The target was a DUF952 domain protein from Agaricomycetes.

Target sequence: MTDSNIPIPRFVYKIVPSQPPSPLPYSLPLSALDAQDGFIHLSDASQVAKTADLFFADCEKVWLLQLDTEVVKIEGGYFVWAENLPGCVHLYGKEKDTWDGARLGEATIRDIKECTRRLGTENWVDNMRKQAEQGWLVDQCRSKASASVSRQ

Starting minibinder sequence: PSEEIKEKMRRYAKERGGSLHSFLVLRSEDEDKEEMAKKFGVSLEDHKEAYEEALEELKKLAQNQ

None of these binders was made or tested, and every structure and outcome is a prediction.

The first variant of the starting binder was R16Y+Y51R+L61F. R16 had grazed the target's E83, and Y51 had no lasting contact. L61, in the binder's fourth helix, had rested against the target's A32 and L33 and formed backbone hydrogen bonds with them. Predicted binding was severely impaired, and the starting design remained the incumbent. The variant could not be placed reliably on the target. L61F altered the best-connected of these residues, making it a suspect.

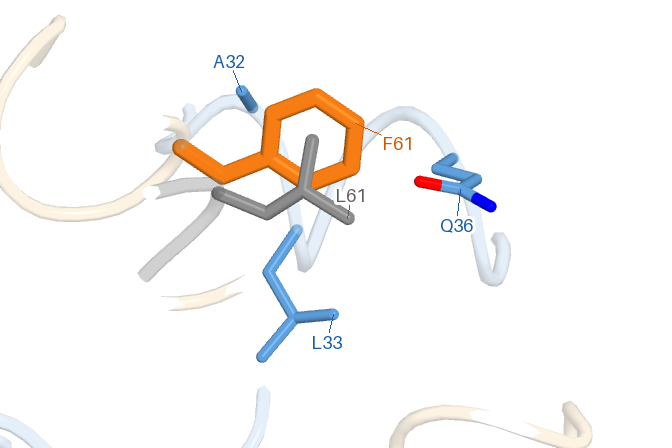
L61F beside the target's A32, L33 and Q36, with the old side chain gray, the new one orange and target residues blue. Only one of the repeated predictions is pictured each time, with dashes for its possible hydrogen bonds; the description keeps to bonds found in a majority of the models.

S22F+E29D+L61I altered the same leucine, along with S22, which had brushed the target's L85 from the second helix, and E29, a loop residue without a steady partner. It was predicted to yield a much looser binder, and no dependable binding mode emerged. Isoleucine branches closer to the backbone than leucine and may have fitted differently, although the bulk added at 22 could also have been responsible.

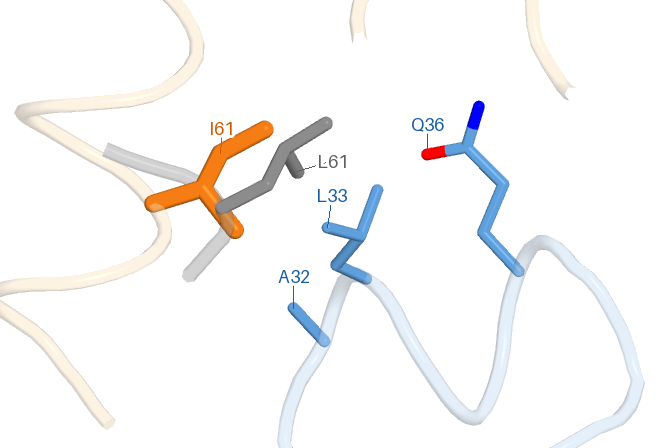
L61I with the target's A32, L33 and Q36.

S22R+D30P+K59H replaced the serine near the target's L85, the unengaged D30, and K59, which had lain against the target's F55. Computed affinity was badly compromised, and the binder's placement was uncertain. Lysine's long hydrocarbon stem can cover an aromatic ring in a way histidine may not, while proline could have distorted the third helix.

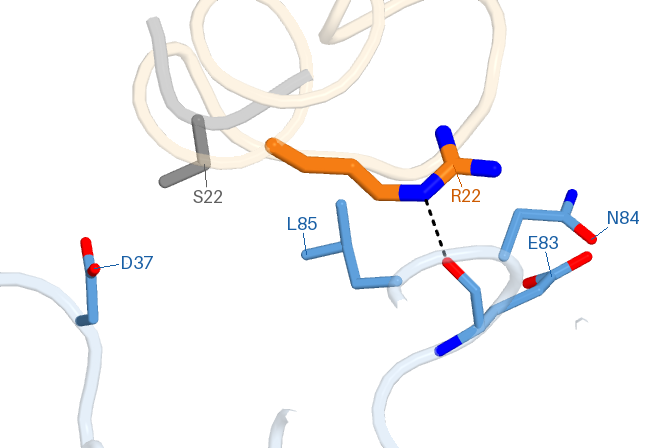
S22R with the target's D37, E83, N84 and L85.

L55M+L61F exchanged two fourth-helix leucines, which had touched the target's L54 and its A32 and L33, respectively. Predicted binding was greatly weakened, with no trustworthy arrangement of the complex. Both replacements were hydrophobic, which suggested that shape mattered here as well as nonpolar character.

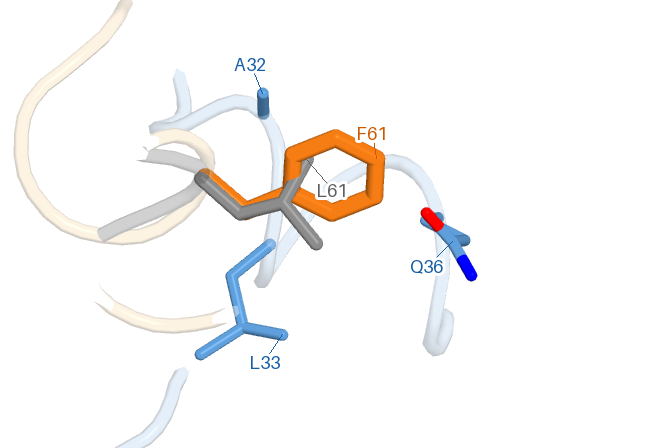
L61F next to the target's A32, L33 and Q36.

S22L+L61V revisited the serine near the target's L85 and the leucine on its A32 and L33. The model gave a far looser binder, again without a settled position. Smaller, equal-sized and larger residues at 61 had now fared alike, hinting at a preference for leucine itself, though each had been accompanied by other changes.

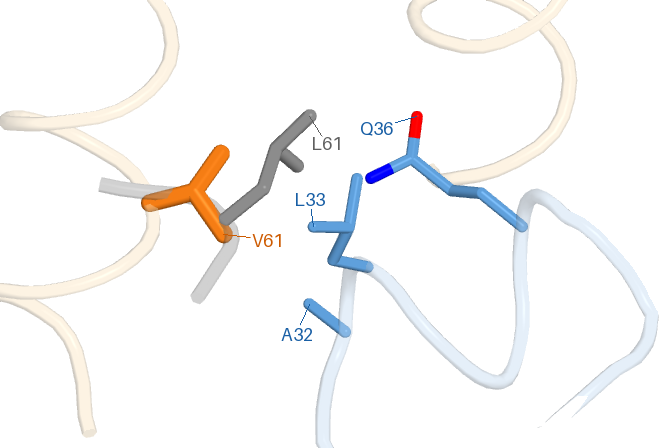
L61V with the target's A32, L33 and Q36.

L58M+L61D+A62F lay entirely in the fourth helix. L58 had leaned on the target's F55, L61 on its A32 and L33, and A62 had skimmed its S31, L33, F55 and F56. Expected affinity was compromised, although less severely than in the earlier variants. No reliable contacts were available to explain that difference. Aspartate plausibly suited the nonpolar site poorly.

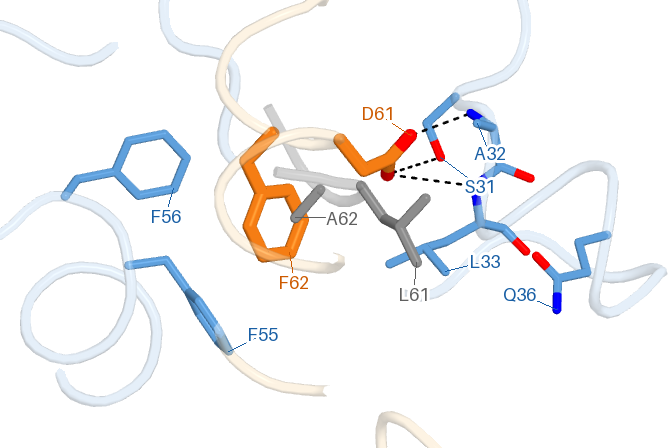
L61D and A62F among the target's S31, A32, L33, Q36, F55 and F56.

In L26F+L55P+Q65F, the outgoing leucines had touched the target's L85 and L54, respectively, and the terminal Q65 had grazed its V16, P29, L30 and S31. Predicted binding was severely impaired, and the variant found no convincing position. Proline lacks the backbone hydrogen that a helix needs, so damage to the fourth helix was one likely cause.

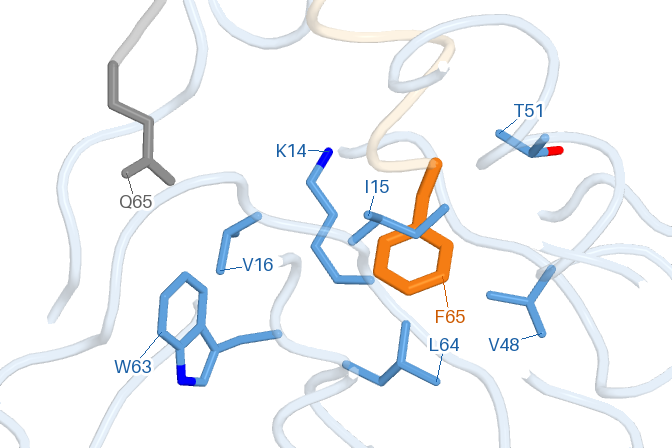
Q65F, with the variant overlaid on the earlier design's pose, near the target's K14, I15, V16, V48, T51, W63 and L64.

R16N+N64A changed the arginine that had brushed the target's E83, and N64, which had rested on the target's A32 and shared a backbone hydrogen bond with it. The pair was predicted to yield a tighter binder and became the incumbent. N16 hydrogen-bonded to the backbone of the target's N84. A64 kept the backbone bond to A32 but lost the packing, while the binder's Q65 settled against the target's P29. A short polar side chain may have suited the target's E83–N84 loop, but the two changes could not be credited separately.

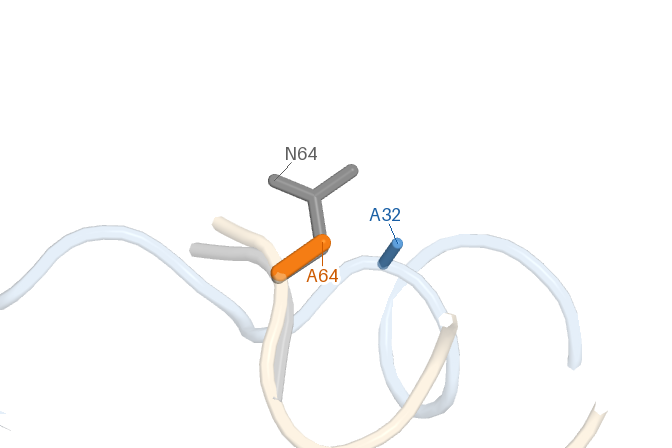
N64A beside the target's A32.

E29F+K59M+Q63Y was built on this new incumbent, in which E29 had touched the target's L54 and K59 its F55. Q63 had lain against the target's P17 and F56 and hydrogen-bonded to its D58 and the backbone of its F55. Modelled affinity fell sharply, and no secure binding mode remained. Tyrosine probably could not reproduce the amide's hydrogen bonds in the same space.

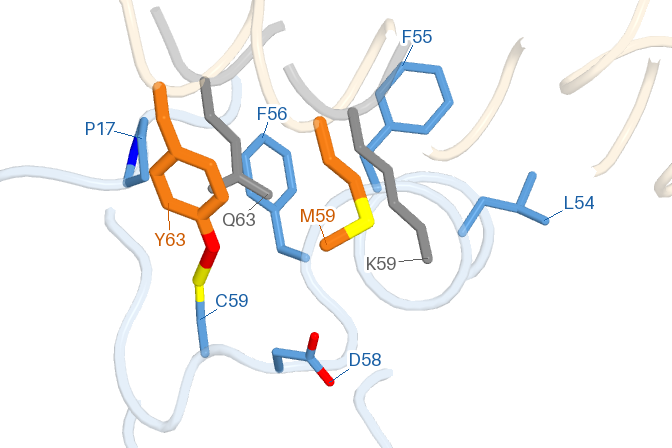
Q63Y and K59M with the target's P17, L54, F55, F56, D58 and C59.

L55I+L58Y+L61Y replaced a row of leucines along one helix face. L55 had touched the target's F55, L58 its L33 and F55, and L61 its A32 and L33. Predicted binding was greatly impaired, and the placement was unreliable. The leucines had formed a continuous nonpolar strip, whose fit may not have survived this much reshaping.

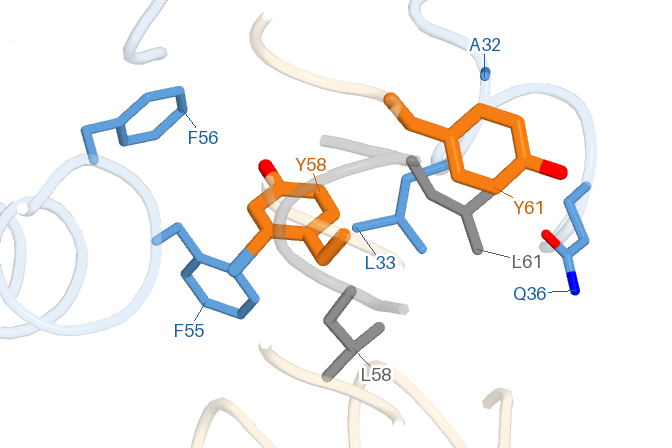
L61Y and L58Y with the target's A32, L33, Q36, F55 and F56.

F23W+A64W changed a residue that had only skimmed the target's N84 and another whose backbone had bonded to the target's A32. The prediction was a much looser binder with no well-defined position. Tryptophan may have been too large at 64, where the main chain approached the target closely, though the change at 23 might also have disturbed the binder's fold.

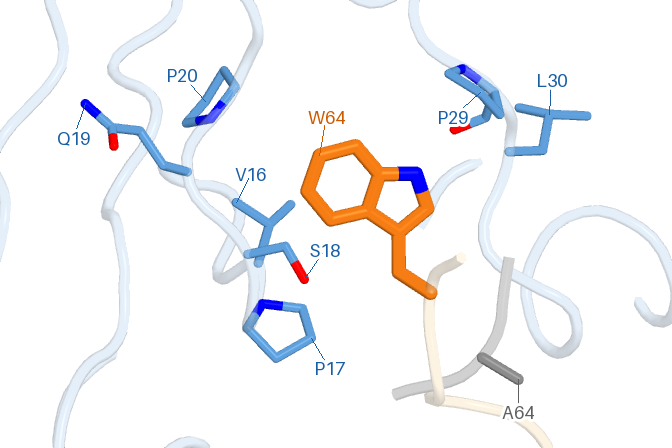
A64W, with the variant overlaid on the earlier design's pose, near the target's V16, P17, S18, Q19, P20, P29 and L30.

R27D+K59I replaced two long, basic side chains, which had rested on the target's L85 and F55, respectively. Computed affinity was heavily compromised, and the complex could not be modelled with confidence. Both replacements had less reach, and aspartate may also have been repelled by the target's nearby E83.

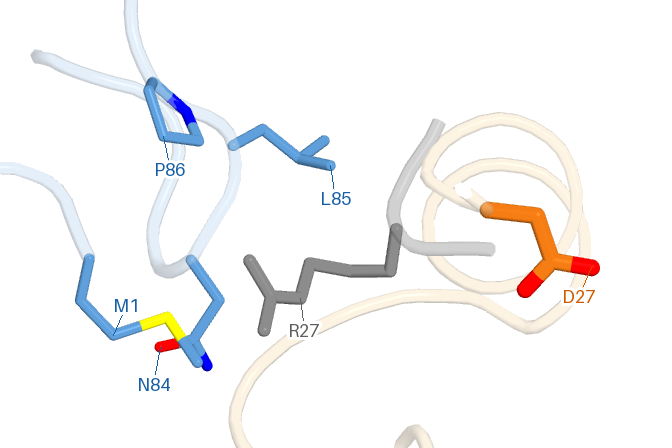
R27D, with the variant overlaid on the earlier design's pose, near the target's M1, N84, L85 and P86.

A64V+Q65R altered the binder's tail, where A64 had bonded to the backbone of the target's A32 and Q65 had touched its P29. Predicted binding was impaired, so the incumbent stood. V64 kept the backbone bond and added packing on A32, and the binder's R27 gained a hydrogen bond to the backbone of the target's N84. R65, however, only grazed the target's S18, P29, L30 and S31. Losing the firmer P29 contact may have mattered, but the contacts did not clearly explain the decline.

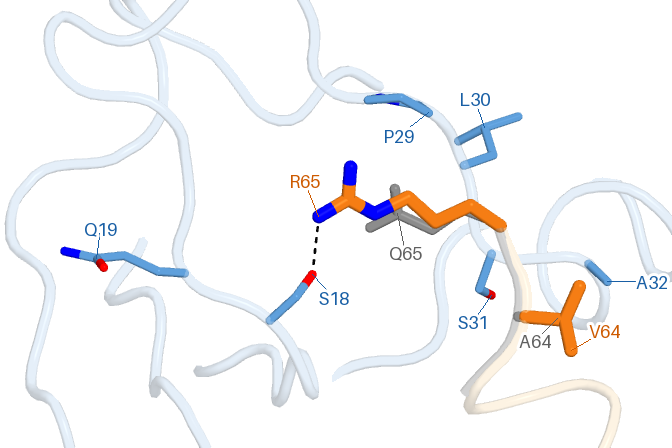
Q65R and A64V with the target's S18, Q19, P29, L30, S31 and A32.

R27Y+Q63N+A64N involved both ends of the interface. R27 had rested on the target's L85, Q63 had engaged its P17, F55, F56 and D58, and A64 had bonded to the backbone of its A32. The variant was predicted to bind far more tightly and became the incumbent. Y27 lay against the target's E83 and hydrogen-bonded to it. N63 kept the bond to the F55 backbone and the contact with F56 but gave up P17 and D58, while the restored N64 both bonded to and rested on A32.

The binder also shifted. Its N16 exchanged the bond to the target's N84 for packing on E83, G17 formed a backbone hydrogen bond with E83, and H21 bonded to the target's H41. Its L26 left the target's F55, and Q65 left P29. The gain probably reflected this new seating, especially around E83, although no single change could be credited.

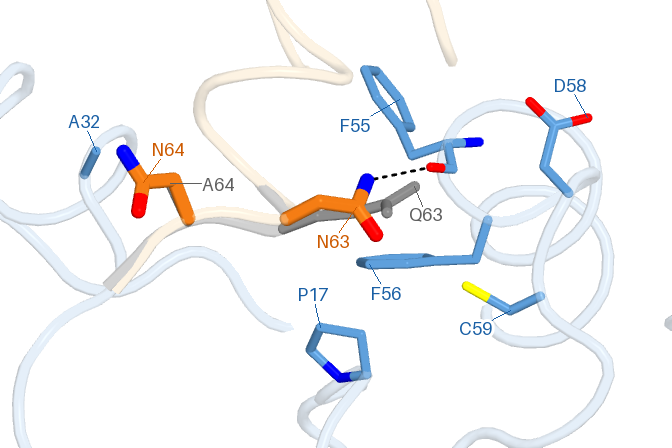
Q63N and A64N with the target's P17, A32, F55, F56, D58 and C59.

F23Y+L24F+K59E was applied to that incumbent, in which F23 had brushed the target's E83 and both L24 and K59 had touched its F55. Expected affinity was severely compromised. F24 and E59 still reached F55, but Y23 had no steady partner, and E59 brought a negative charge close to the target's D58. The binder's N16 and G17 lost E83, and its H21 lost the target's L33. Repulsion and these losses probably outweighed new packing on the target's L85 and P17.

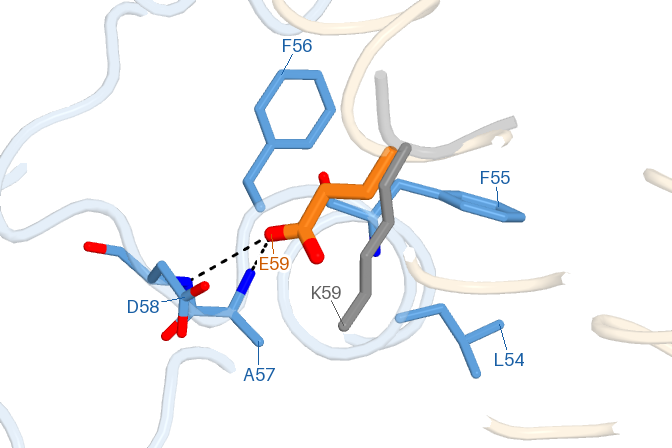
K59E with the target's L54, F55, F56, A57 and D58.

In L26F+Y51L+A62D, L26 had lain against the target's E83 and L85, Y51 had grazed its L54, and A62 had skimmed its P17, S31, L33 and F56. Predicted binding was greatly impaired. F26 touched the target's L85, P86 and C88 instead, L51 had no lasting contact, and D62 pressed a charged side chain against the target's nonpolar L33. New hydrogen bonds formed to the target's N84 and K50, but the binder's N16 and G17 lost E83 and H21 lost its bond to H41. The larger ring at 26 may have displaced this region.

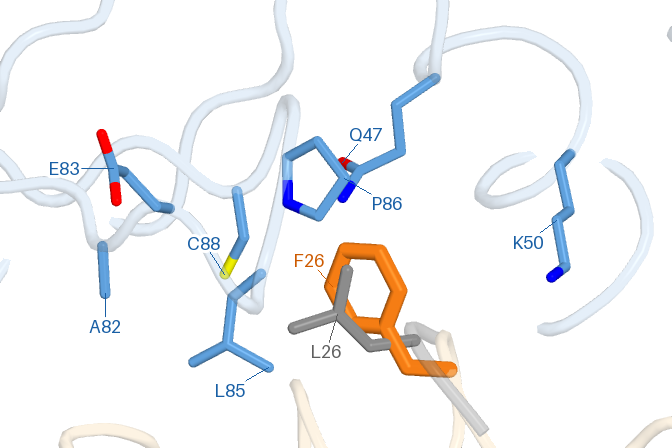
L26F with the target's Q47, K50, A82, E83, L85, P86 and C88.

S19L+K59Y changed the lysine on the target's F55 and a loop serine lying close to its D37, F39, H41, E83 and H90. The calculation gave a far looser binder that could not be positioned reliably. Leucine may have crowded this largely polar pocket, and tyrosine may have fitted against F55 less well than flexible lysine.

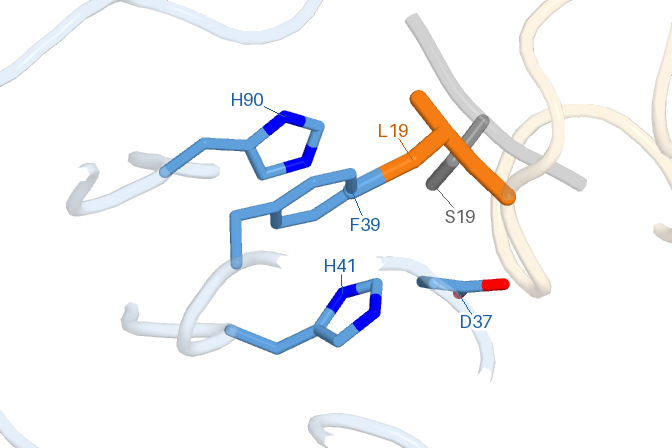
S19L with the target's D37, F39, H41 and H90.

G17E+S22N+L58I replaced the glycine bonded to the backbone of the target's E83, the serine now resting on its C88, and the leucine on its L33 and F55. Predicted affinity was compromised, and the incumbent was retained. I58 kept both partners, N22 touched the target's L85 and bonded to its H90, and the binder's K59 gained a salt bridge with the target's D58. However, E17 only grazed E83 and N84, the binder's N16 lost E83, and its V25 traded the target's Q47 and C88 for L85. Glycine may have allowed a close backbone approach that glutamate, with its bulk and like charge, could not.

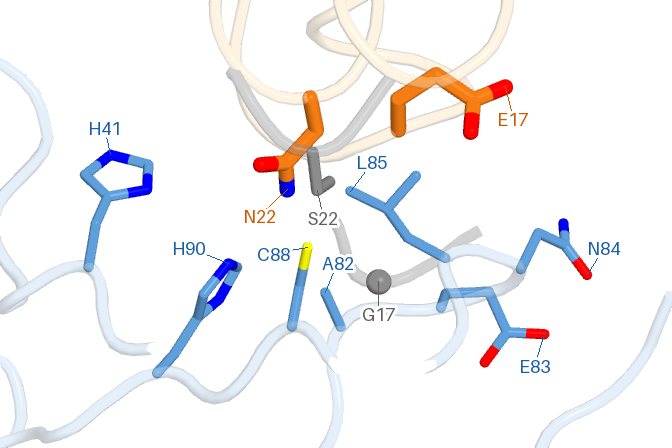
S22N and G17E with the target's H41, A82, E83, N84, L85, C88 and H90.

The best design overall came from R27Y+Q63N+A64N. With position 64 back to its original asparagine, it differed from the start by R16N+R27Y+Q63N. It had a confidently modelled interface and was predicted to bind far more tightly than the starting binder.

Final sequence: PSEEIKEKMRRYAKENGGSLHSFLVLYSEDEDKEEMAKKFGVSLEDHKEAYEEALEELKKLANNQ

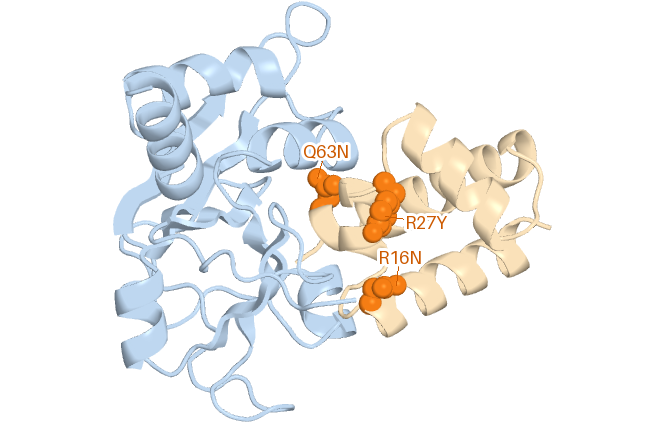
The whole final complex, with the target pale blue, the binder pale orange and side chains that differ from the start as orange spheres.

Because every variant combined changes, the preferences at individual positions remained inferences. The predictions favored nonpolar cover for the target's A32, L33, L54 and F55, supplied by the binder's L24, V25, L55, L58 and L61 and the stem of K59. Asparagines at 63 and 64 secured the end of that strip at the target's F55, F56 and A32. They also favored a close hold on the target's E83, with a short amide at 16, glycine at 17, leucine at 26 and a hydrogen-bonding aromatic at 27. In support, the binder's H21 bonded to the target's H41, a small S22 rested on its C88, and S28 and E29 engaged its K50 through a hydrogen bond and a salt bridge.

The predictions disfavored variants that replaced L61 or K59, added bulk at 19 or 22, put proline in a helix, or placed acidic groups near the target's D58, E83 or L33. New contacts elsewhere did not make up for a weakened hold on E83.